Recognition of the flagellar protein FlgN by an antibody Fv

The surface covered by this antibody Fv was a largely helical face of FlgN, a flagellar protein from Paenibacillus. It mixed charged and amide side chains with hydrophobic ones, and it took in a short segment near the C-terminus.

Target sequence: MAEVEEQLLDSCKRLVAIQQKQLQIAQLERYDTQIDDIYQLEAPKLEQQKNIDSIRVATADFTLLSSHAEAKLLNSIEELRSLNDQLQFIISQWYDENSRSMRQVSVQRKTLQSYGGMYSNDVISYYIDSKN

Starting Fv: VH: EVQLQESGPSLVKPSQTLSLTCSVTGDSFTSKDWSWIRKFPGNKLEYMGYIFSSGITYYHPSLKSRISITRDTSKNQYYLQLNSVTTEDTATYYCARLYEGYWGQGTSVTVSS VL: DIVLTQSPATLSVTPGDSVSLSCRASQSVSKFLHWYQQKSHESPRLLIKYRSVLESGIPSRFSGSGSGTDFTLSINSVETEDFGMYFCQQSKSYPFTFGGGTKLEIK

The two are predicted to dock like this:
Amino acid sequence: MAEVEEQLLDSCKRLVAIQQKQLQIAQLERYDTQIDDIYQLEAPKLEQQKNIDSIRVATADFTLLSSHAEAKLLNSIEELRSLNDQLQFIISQWYDENSRSMRQVSVQRKTLQSYGGMYSNDVISYYIDSKN
Amino acid sequence: EVQLQESGPSLVKPSQTLSLTCSVTGDSFTSKDWSWIRKFPGNKLEYMGYIFSSGITYYHPSLKSRISITRDTSKNQYYLQLNSVTTEDTATYYCARLYEGYWGQGTSVTVSS
Amino acid sequence: DIVLTQSPATLSVTPGDSVSLSCRASQSVSKFLHWYQQKSHESPRLLIKYRSVLESGIPSRFSGSGSGTDFTLSINSVETEDFGMYFCQQSKSYPFTFGGGTKLEIK
Repeated sequence: MAEVEEQLLDSCKRLVAIQQKQLQIAQLERYDTQIDDIYQLEAPKLEQQKNIDSIRVATADFTLLSSHAEAKLLNSIEELRSLNDQLQFIISQWYDENSRSMRQVSVQRKTLQSYGGMYSNDVISYYIDSKN
Repeated sequence: EVQLQESGPSLVKPSQTLSLTCSVTGDSFTSKDWSWIRKFPGNKLEYMGYIFSSGITYYHPSLKSRISITRDTSKNQYYLQLNSVTTEDTATYYCARLYEGYWGQGTSVTVSS
Repeated sequence: DIVLTQSPATLSVTPGDSVSLSCRASQSVSKFLHWYQQKSHESPRLLIKYRSVLESGIPSRFSGSGSGTDFTLSINSVETEDFGMYFCQQSKSYPFTFGGGTKLEIK
């Protein structure tokens, strides 16, 4: 159980680090390939989400976690929400304001919509969207 | 052990800019958020906004047009700037790391002519 | 904005009494509900995080319980140092919000 909790928290830290990198890329100016670079980080992000979900299943929806581990998990989830909200805000502004790349924006719009909605049901959203 | 301390003027005139500093000891800038919170007369608390170690900020929508939160990682400090203050901005101002429950001592700011 | 309504506004008790303080959210905040104590001329002090997780250094006479919209802070056998203001705070949705507070005072 303690080893499982350490694996969970490690995956959360790695997921935070990946989303921090995505946000850093989103803040770079004057680069047409920024959305592609952000999207390439989705695969390692998905890997960490799958690790977290397997632990969620193995711990009966996290009910078997110690109070210490659960608090750290919830803390990580709050940080991930904040990073995701910031990233979504920046990407949506690109979508609305890029007049020169309207055809590229249309292709990038599909990518942005896929990015924003593809992972809405991940294990991290479980606690944020939970009714109880 | 993390400690936070606010500093800045205790009196600011209307229409001026309120500038406060939070000095942090006992931690590097690896935390999730560095918040500013204020407590009005009558004990109402308002979350004003935060800054990450990366420099990204979020602001309360009601303040977004006049608030700025910045940081200096080399000094372990972060800052609040609130433009165009009125008497309604009179409050005790706290810097905080809310998720860890760390708060500064608070600094009382009066906006008066 | 998620409104947190605390009740009662004031609770007068004798040391040794056991008490419960209520925080009701206008919509579900899941487990993202926290409790603070603030004494006169002091900063808020975190007591309970994530509904029921006791912060390090906080006496075990404090406990938290509840469900998505209805939360309770319980103090078993109130001590003289427990008198002061108690606030709930939610971190489910931005902007984060605080309850109006419950004053725990000596009878």

Every structure and binding effect described here was computed, and however plausible, none was measured. Residues marked heavy or light belong to the Fv, and all others to FlgN. Numbering runs sequentially along each chain and follows no antibody scheme.

In the starting model, the light chain lay against Leu74, Glu78 and Ile128, while the heavy chain reached along the helix to Gln86. Each candidate carried one swap and was compared with the template, meaning the best design up to that point.

Heavy S31N, in CDR-H1, was disfavored by the calculation. The serine had no lasting contact with the target, whereas the asparagine rested against Gln20. That added contact did not explain the result, and the starting design remained the template.

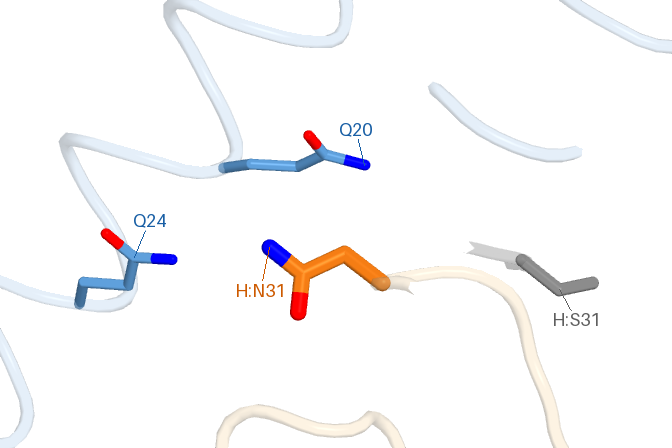
Heavy S31N is shown near Gln20 and Gln24, with the old side chain gray, the new one orange and target residues blue. These views use one predicted model apiece and draw its polar contacts as dashes; a bond that most other predictions lack is treated as absent in the text.

Light F32Y, in CDR-L1, was predicted to diminish binding sharply. The phenylalanine had nestled among Leu74, Glu78, Tyr127 and Ile128, but the tyrosine candidate could not be placed reliably. This mostly hydrophobic niche may have lacked room or a hydrogen-bond partner for the extra hydroxyl.

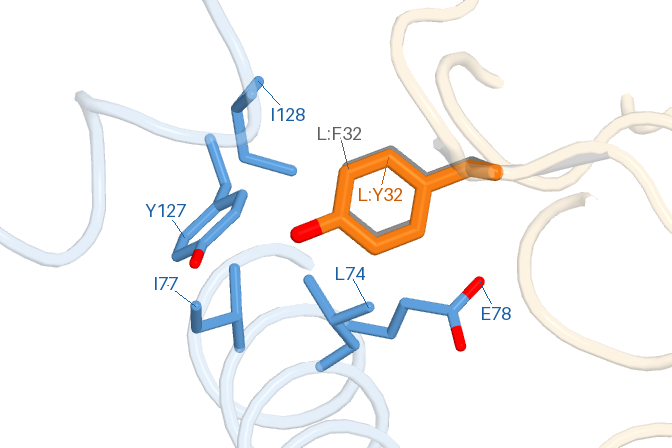
Light F32Y is overlaid on the earlier pose among Leu74, Ile77, Glu78, Tyr127 and Ile128.

Light K92R, in CDR-L3, left predicted binding essentially unchanged. Like the lysine, the arginine lay against Ile128, hydrogen-bonded to that residue's backbone and used its own backbone to bond with Arg81. The two long cationic side chains appeared interchangeable, and the template kept lysine.

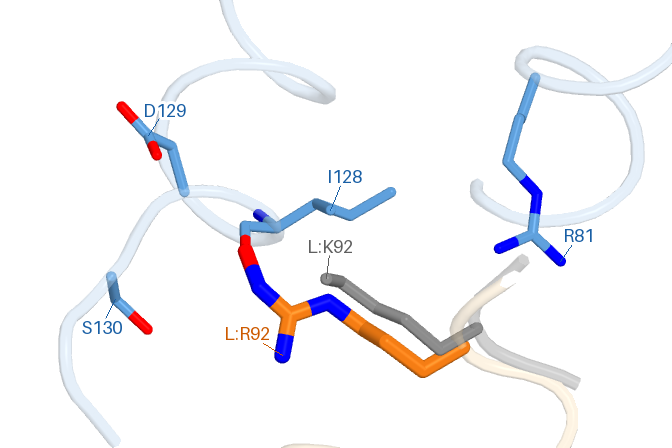
Light K92R is shown with Arg81, Ile128, Asp129 and Ser130.

Heavy F52H, in CDR-H2, was computed to be roughly neutral. The phenylalanine had rested on Ser82 and Gln86, while the histidine touched and hydrogen-bonded to Gln20 in a shifted pose. Heavy Ile56 moved from Gln86 to Gln24, heavy Tyr99 moved from Glu78 to Lys72, light Phe32 left Tyr127, and heavy Asp33 approached the like-charged Glu79. Gains and losses seemingly cancelled, and the swap was not adopted.

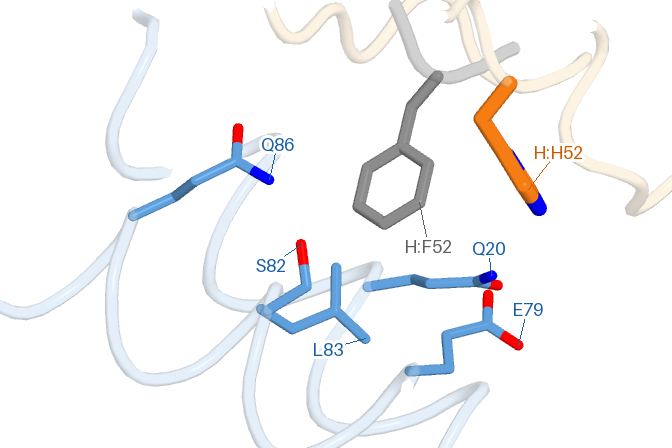
Heavy F52H is shown with Gln20, Glu79, Ser82, Leu83 and Gln86.

With light K92L, the modelled interface deteriorated. Leucine preserved the packing against Ile128 and the main-chain bond to Arg81, but lost the hydrogen bond to the Ile128 backbone. Since arginine had been tolerated, the position probably called for a side chain able to donate that bond.

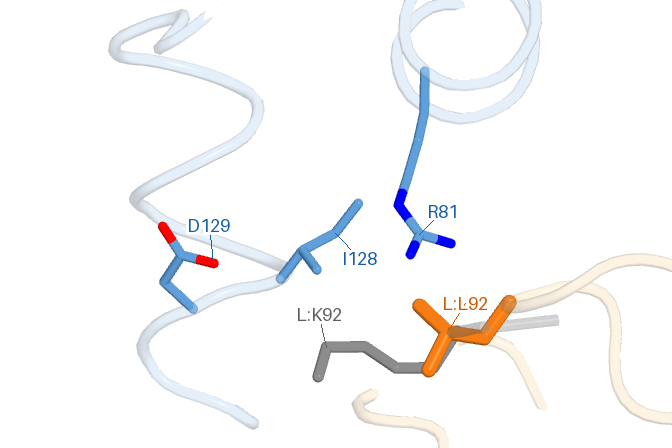
Light K92L is shown beside Arg81, Ile128 and Asp129.

Light Y94L, in CDR-L3, was strongly disfavored by the calculation. The tyrosine had only grazed Arg81, Ser82 and Asp85, yet no dependable binding mode emerged with leucine. Such faint contacts did not account for so large an effect, although the ring may have helped to shape the loop.

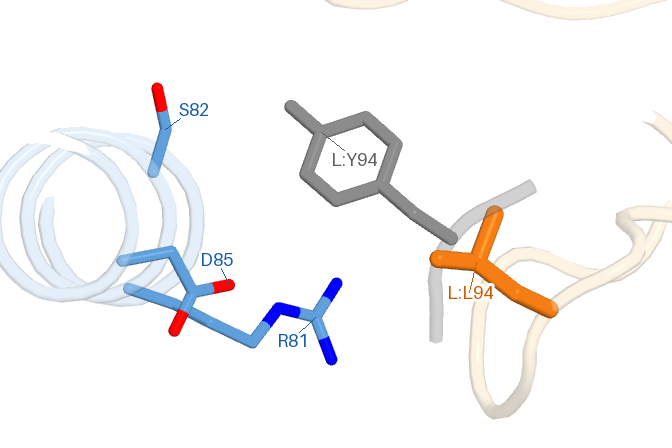
Light Y94L is shown near Arg81, Ser82 and Asp85.

Heavy K32Q, in CDR-H1, was predicted to boost binding, and this candidate became the template. The lysine had hydrogen-bonded to Asn75 and leaned on Glu79, whereas the glutamine held no persistent contact. Elsewhere, heavy Asp33 gained a hydrogen bond to Ser82, heavy Ser53 gained one to Gln86, and heavy Ser54 settled against Leu23, though heavy Phe52 parted from Ser82. The benefit was probably indirect, with the shorter, neutral side chain letting neighboring residues seat better.

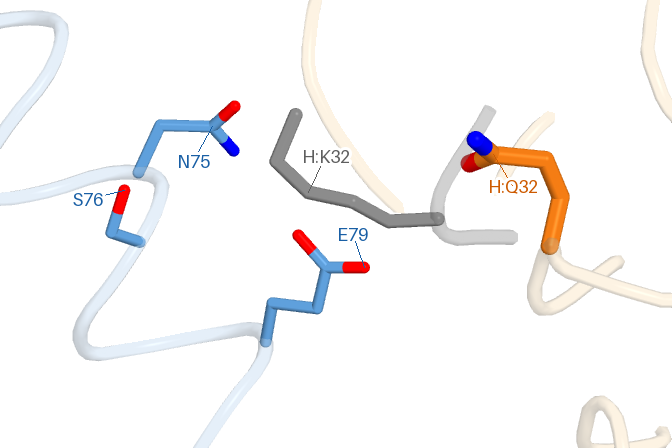
Heavy K32Q is shown with Asn75, Ser76 and Glu79.

Light S30R, in CDR-L1, was predicted to destabilize the complex severely. The serine had hydrogen-bonded to the backbone of Tyr127, and with arginine the placement of the Fv became uncertain. So close an approach to the target's main chain likely suited a small hydroxyl better than a long, charged group.

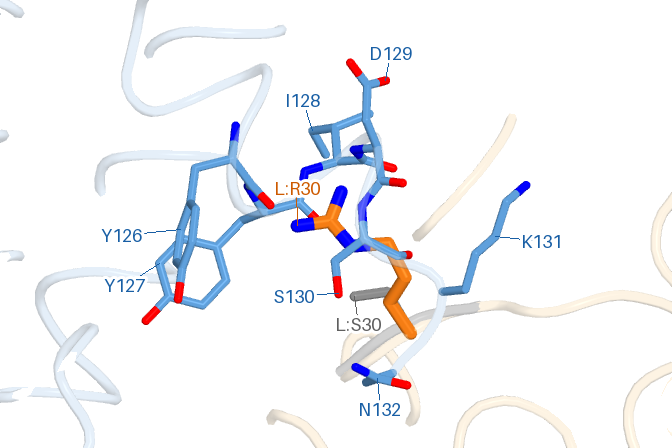
Light S30R is overlaid on the earlier pose beside the segment from Tyr126 to Asn132.

Light S93Y, in CDR-L3, was computed to be highly unfavorable. The serine had brushed Arg81, while the tyrosine found no stable partner, and heavy Ser53 lost its bond to Gln86. A loss on the other chain suggested that the bulky ring had disturbed the seating of the Fv.

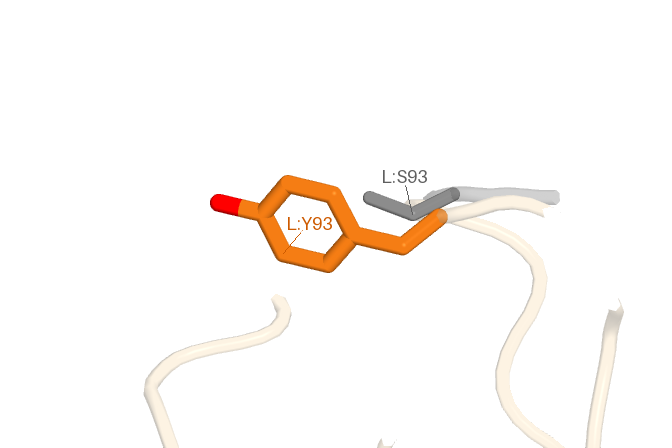
Light S93Y is shown with the old binder overlaid on the new pose and no target residue within drawing range.

After heavy S54G, in CDR-H2, the modelled interface deteriorated markedly. The serine had contacted Leu23, bonded through its backbone to Gln27 and Gln86, and offered its hydroxyl to Gln86. Glycine merely skimmed the two glutamines, and the bond from heavy Ser53 to Gln86 also disappeared. Removing the hydroxyl and loosening the loop plausibly undid this polar network.

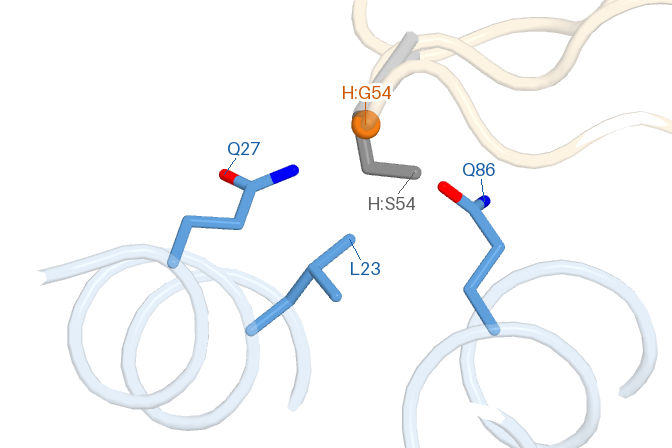
Heavy S54G is shown with Leu23, Gln27 and Gln86.

Light K31F, in CDR-L1, was predicted to diminish binding greatly. The lysine had formed a salt bridge with Glu70 while lying against Leu74. Phenylalanine contacted Leu74, Tyr127 and Ile128, and new packing joined light Ser30 to Ile128 and light Phe32 to Ile124. The added nonpolar contact apparently could not replace the charge pair.

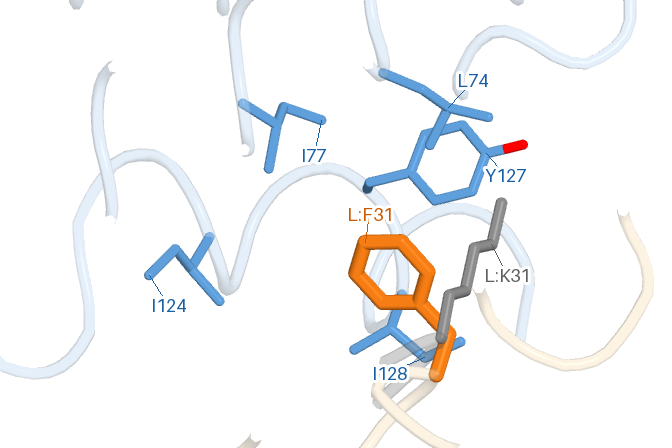
Light K31F is shown in the new pose with Leu74, Ile77, Ile124, Tyr127 and Ile128.

Light Y50D, in CDR-L2, was heavily disfavored by the calculation. The tyrosine had spanned Ala71, Leu74, Asn75 and Glu78, hydrogen-bonding to Glu78 and the Asn75 backbone. Aspartate yielded no trustworthy pose, probably because it removed that broad contact and brought a negative charge toward Glu78.

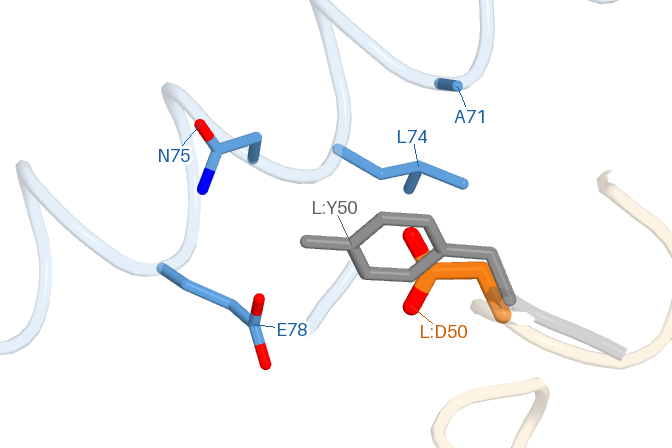
Light Y50D is overlaid on the earlier pose with Ala71, Leu74, Asn75 and Glu78.

With light S93E, the modelled interface improved, and the swap joined heavy K32Q in the template. Glutamate, like serine, made only glancing contact with Arg81. Heavy Tyr99 gained a hydrogen bond to the Glu78 backbone, while heavy Ser54 lost its backbone bond to Gln27. Attraction to Arg81 at a distance, which neither serine nor tyrosine offered, may have helped, but no salt bridge appeared and the contacts left the cause unsettled.

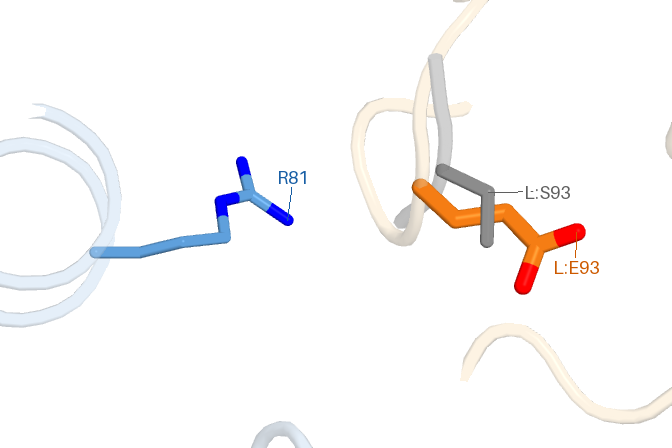
Light S93E is shown near Arg81.

Heavy F52K was computed to be very unfavorable. In this template the phenylalanine rested on Gln86, and the lysine candidate had no well-defined position on FlgN. Given the earlier tolerance of histidine, albeit in a shifted pose, the site seemed to accept a flat ring more readily than a flexible cation.

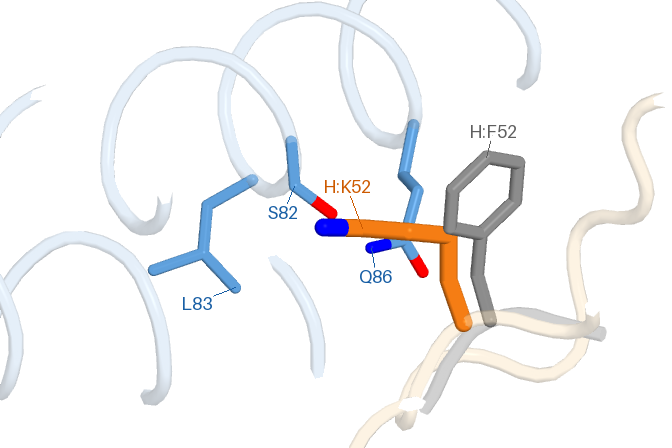
Heavy F52K is overlaid on the earlier pose beside Ser82, Leu83 and Gln86.

Heavy D33A, in CDR-H1, was predicted to destabilize the complex substantially. The aspartate had hydrogen-bonded to Ser82, whereas alanine kept no regular contact. The bonds from heavy Tyr99 to the Glu78 backbone and from heavy Glu100 to Asn75 vanished too, suggesting that the carboxylate had also helped to position CDR-H3.

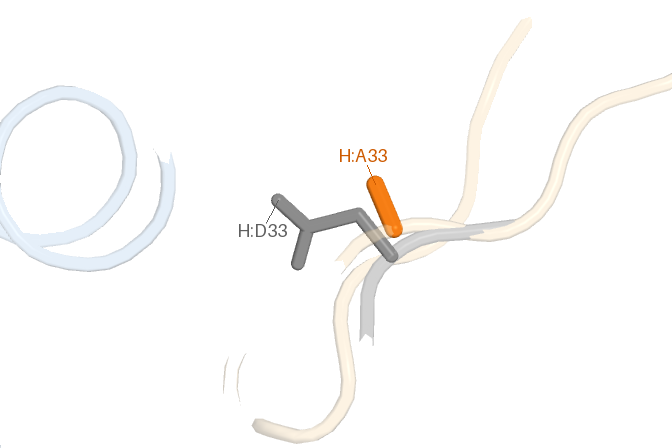
Heavy D33A is shown with the old binder overlaid on the new pose and no target residue near enough to draw.

Heavy I56Y, in CDR-H2, was predicted to diminish binding. The isoleucine had fitted against Gln86, Phe89 and Ile90, but tyrosine retained only Phe89. Although heavy Ser54 regained its backbone bond to Gln27, the branched aliphatic side chain seemed the better match for this patch.

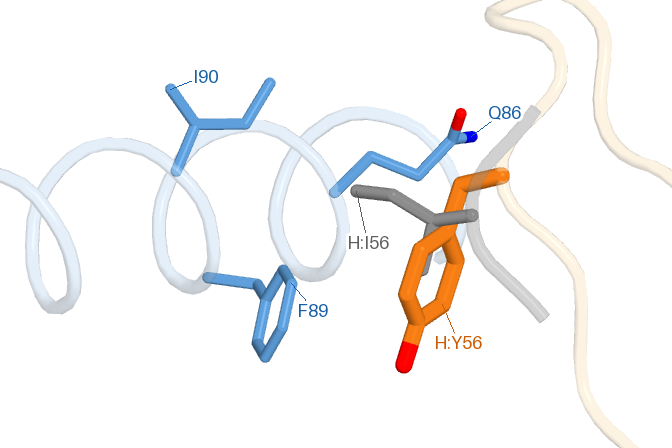
Heavy I56Y is shown with Gln86, Phe89 and Ile90.

Heavy E100K, in CDR-H3, was strongly disfavored by the calculation. The glutamate had lain against Asn75 and hydrogen-bonded to it, and no convincing complex was found with lysine. Reversing the charge removed a hydrogen-bond acceptor and may also have unsettled the loop.

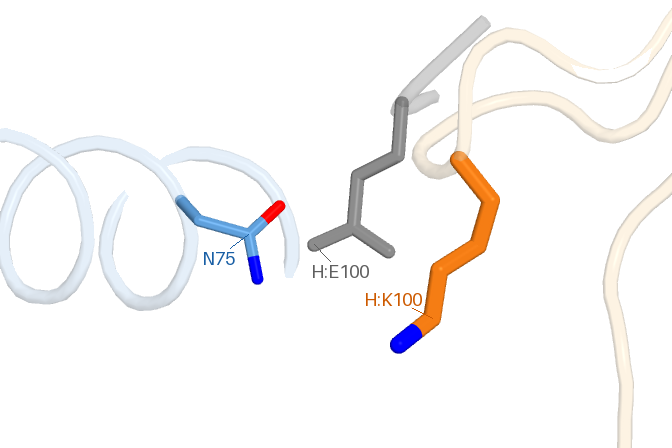
Heavy E100K is overlaid on the earlier pose next to Asn75.

The best design overall combined heavy K32Q with light S93E. The calculation favored it over the start by a wide margin, although confidence in its modelled interface was only moderate.

Final Fv: VH: EVQLQESGPSLVKPSQTLSLTCSVTGDSFTSQDWSWIRKFPGNKLEYMGYIFSSGITYYHPSLKSRISITRDTSKNQYYLQLNSVTTEDTATYYCARLYEGYWGQGTSVTVSS VL: DIVLTQSPATLSVTPGDSVSLSCRASQSVSKFLHWYQQKSHESPRLLIKYRSVLESGIPSRFSGSGSGTDFTLSINSVETEDFGMYFCQQSKEYPFTFGGGTKLEIK

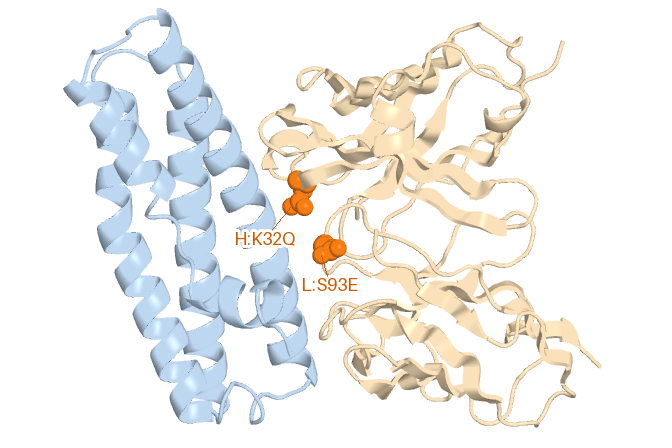
The whole final complex is shown with FlgN pale blue, the Fv pale orange and the side chains from heavy K32Q and light S93E as orange spheres.

On the light chain, the predictions favored aromatic cover for Leu74 and Glu78, supplied by light Phe32 and light Tyr50. Around these rings they favored a cation at light 31 for Glu70, a small hydroxyl at light 30, a long hydrogen-bond donor at light 92, glutamate at light 93 and tyrosine at light 94. On the heavy chain, they favored carboxylates at heavy 33 and 100 for Ser82 and Asn75, and glutamine over lysine at heavy 32. Near Gln86, the preference was for a ring at heavy 52, serine at heavy 54 and isoleucine at heavy 56. Heavy Tyr99, light Val53 and light Ser91 also formed part of the interface but were never varied.

The predictions weighed against arginine at light 30, tyrosine at light 32, light 93 or heavy 56, lysine at heavy 52 or 100, and aspartate at light 50. They also disfavored trading a salt bridge or hydrogen bond for a nonpolar side chain, even where the trade brought more packing.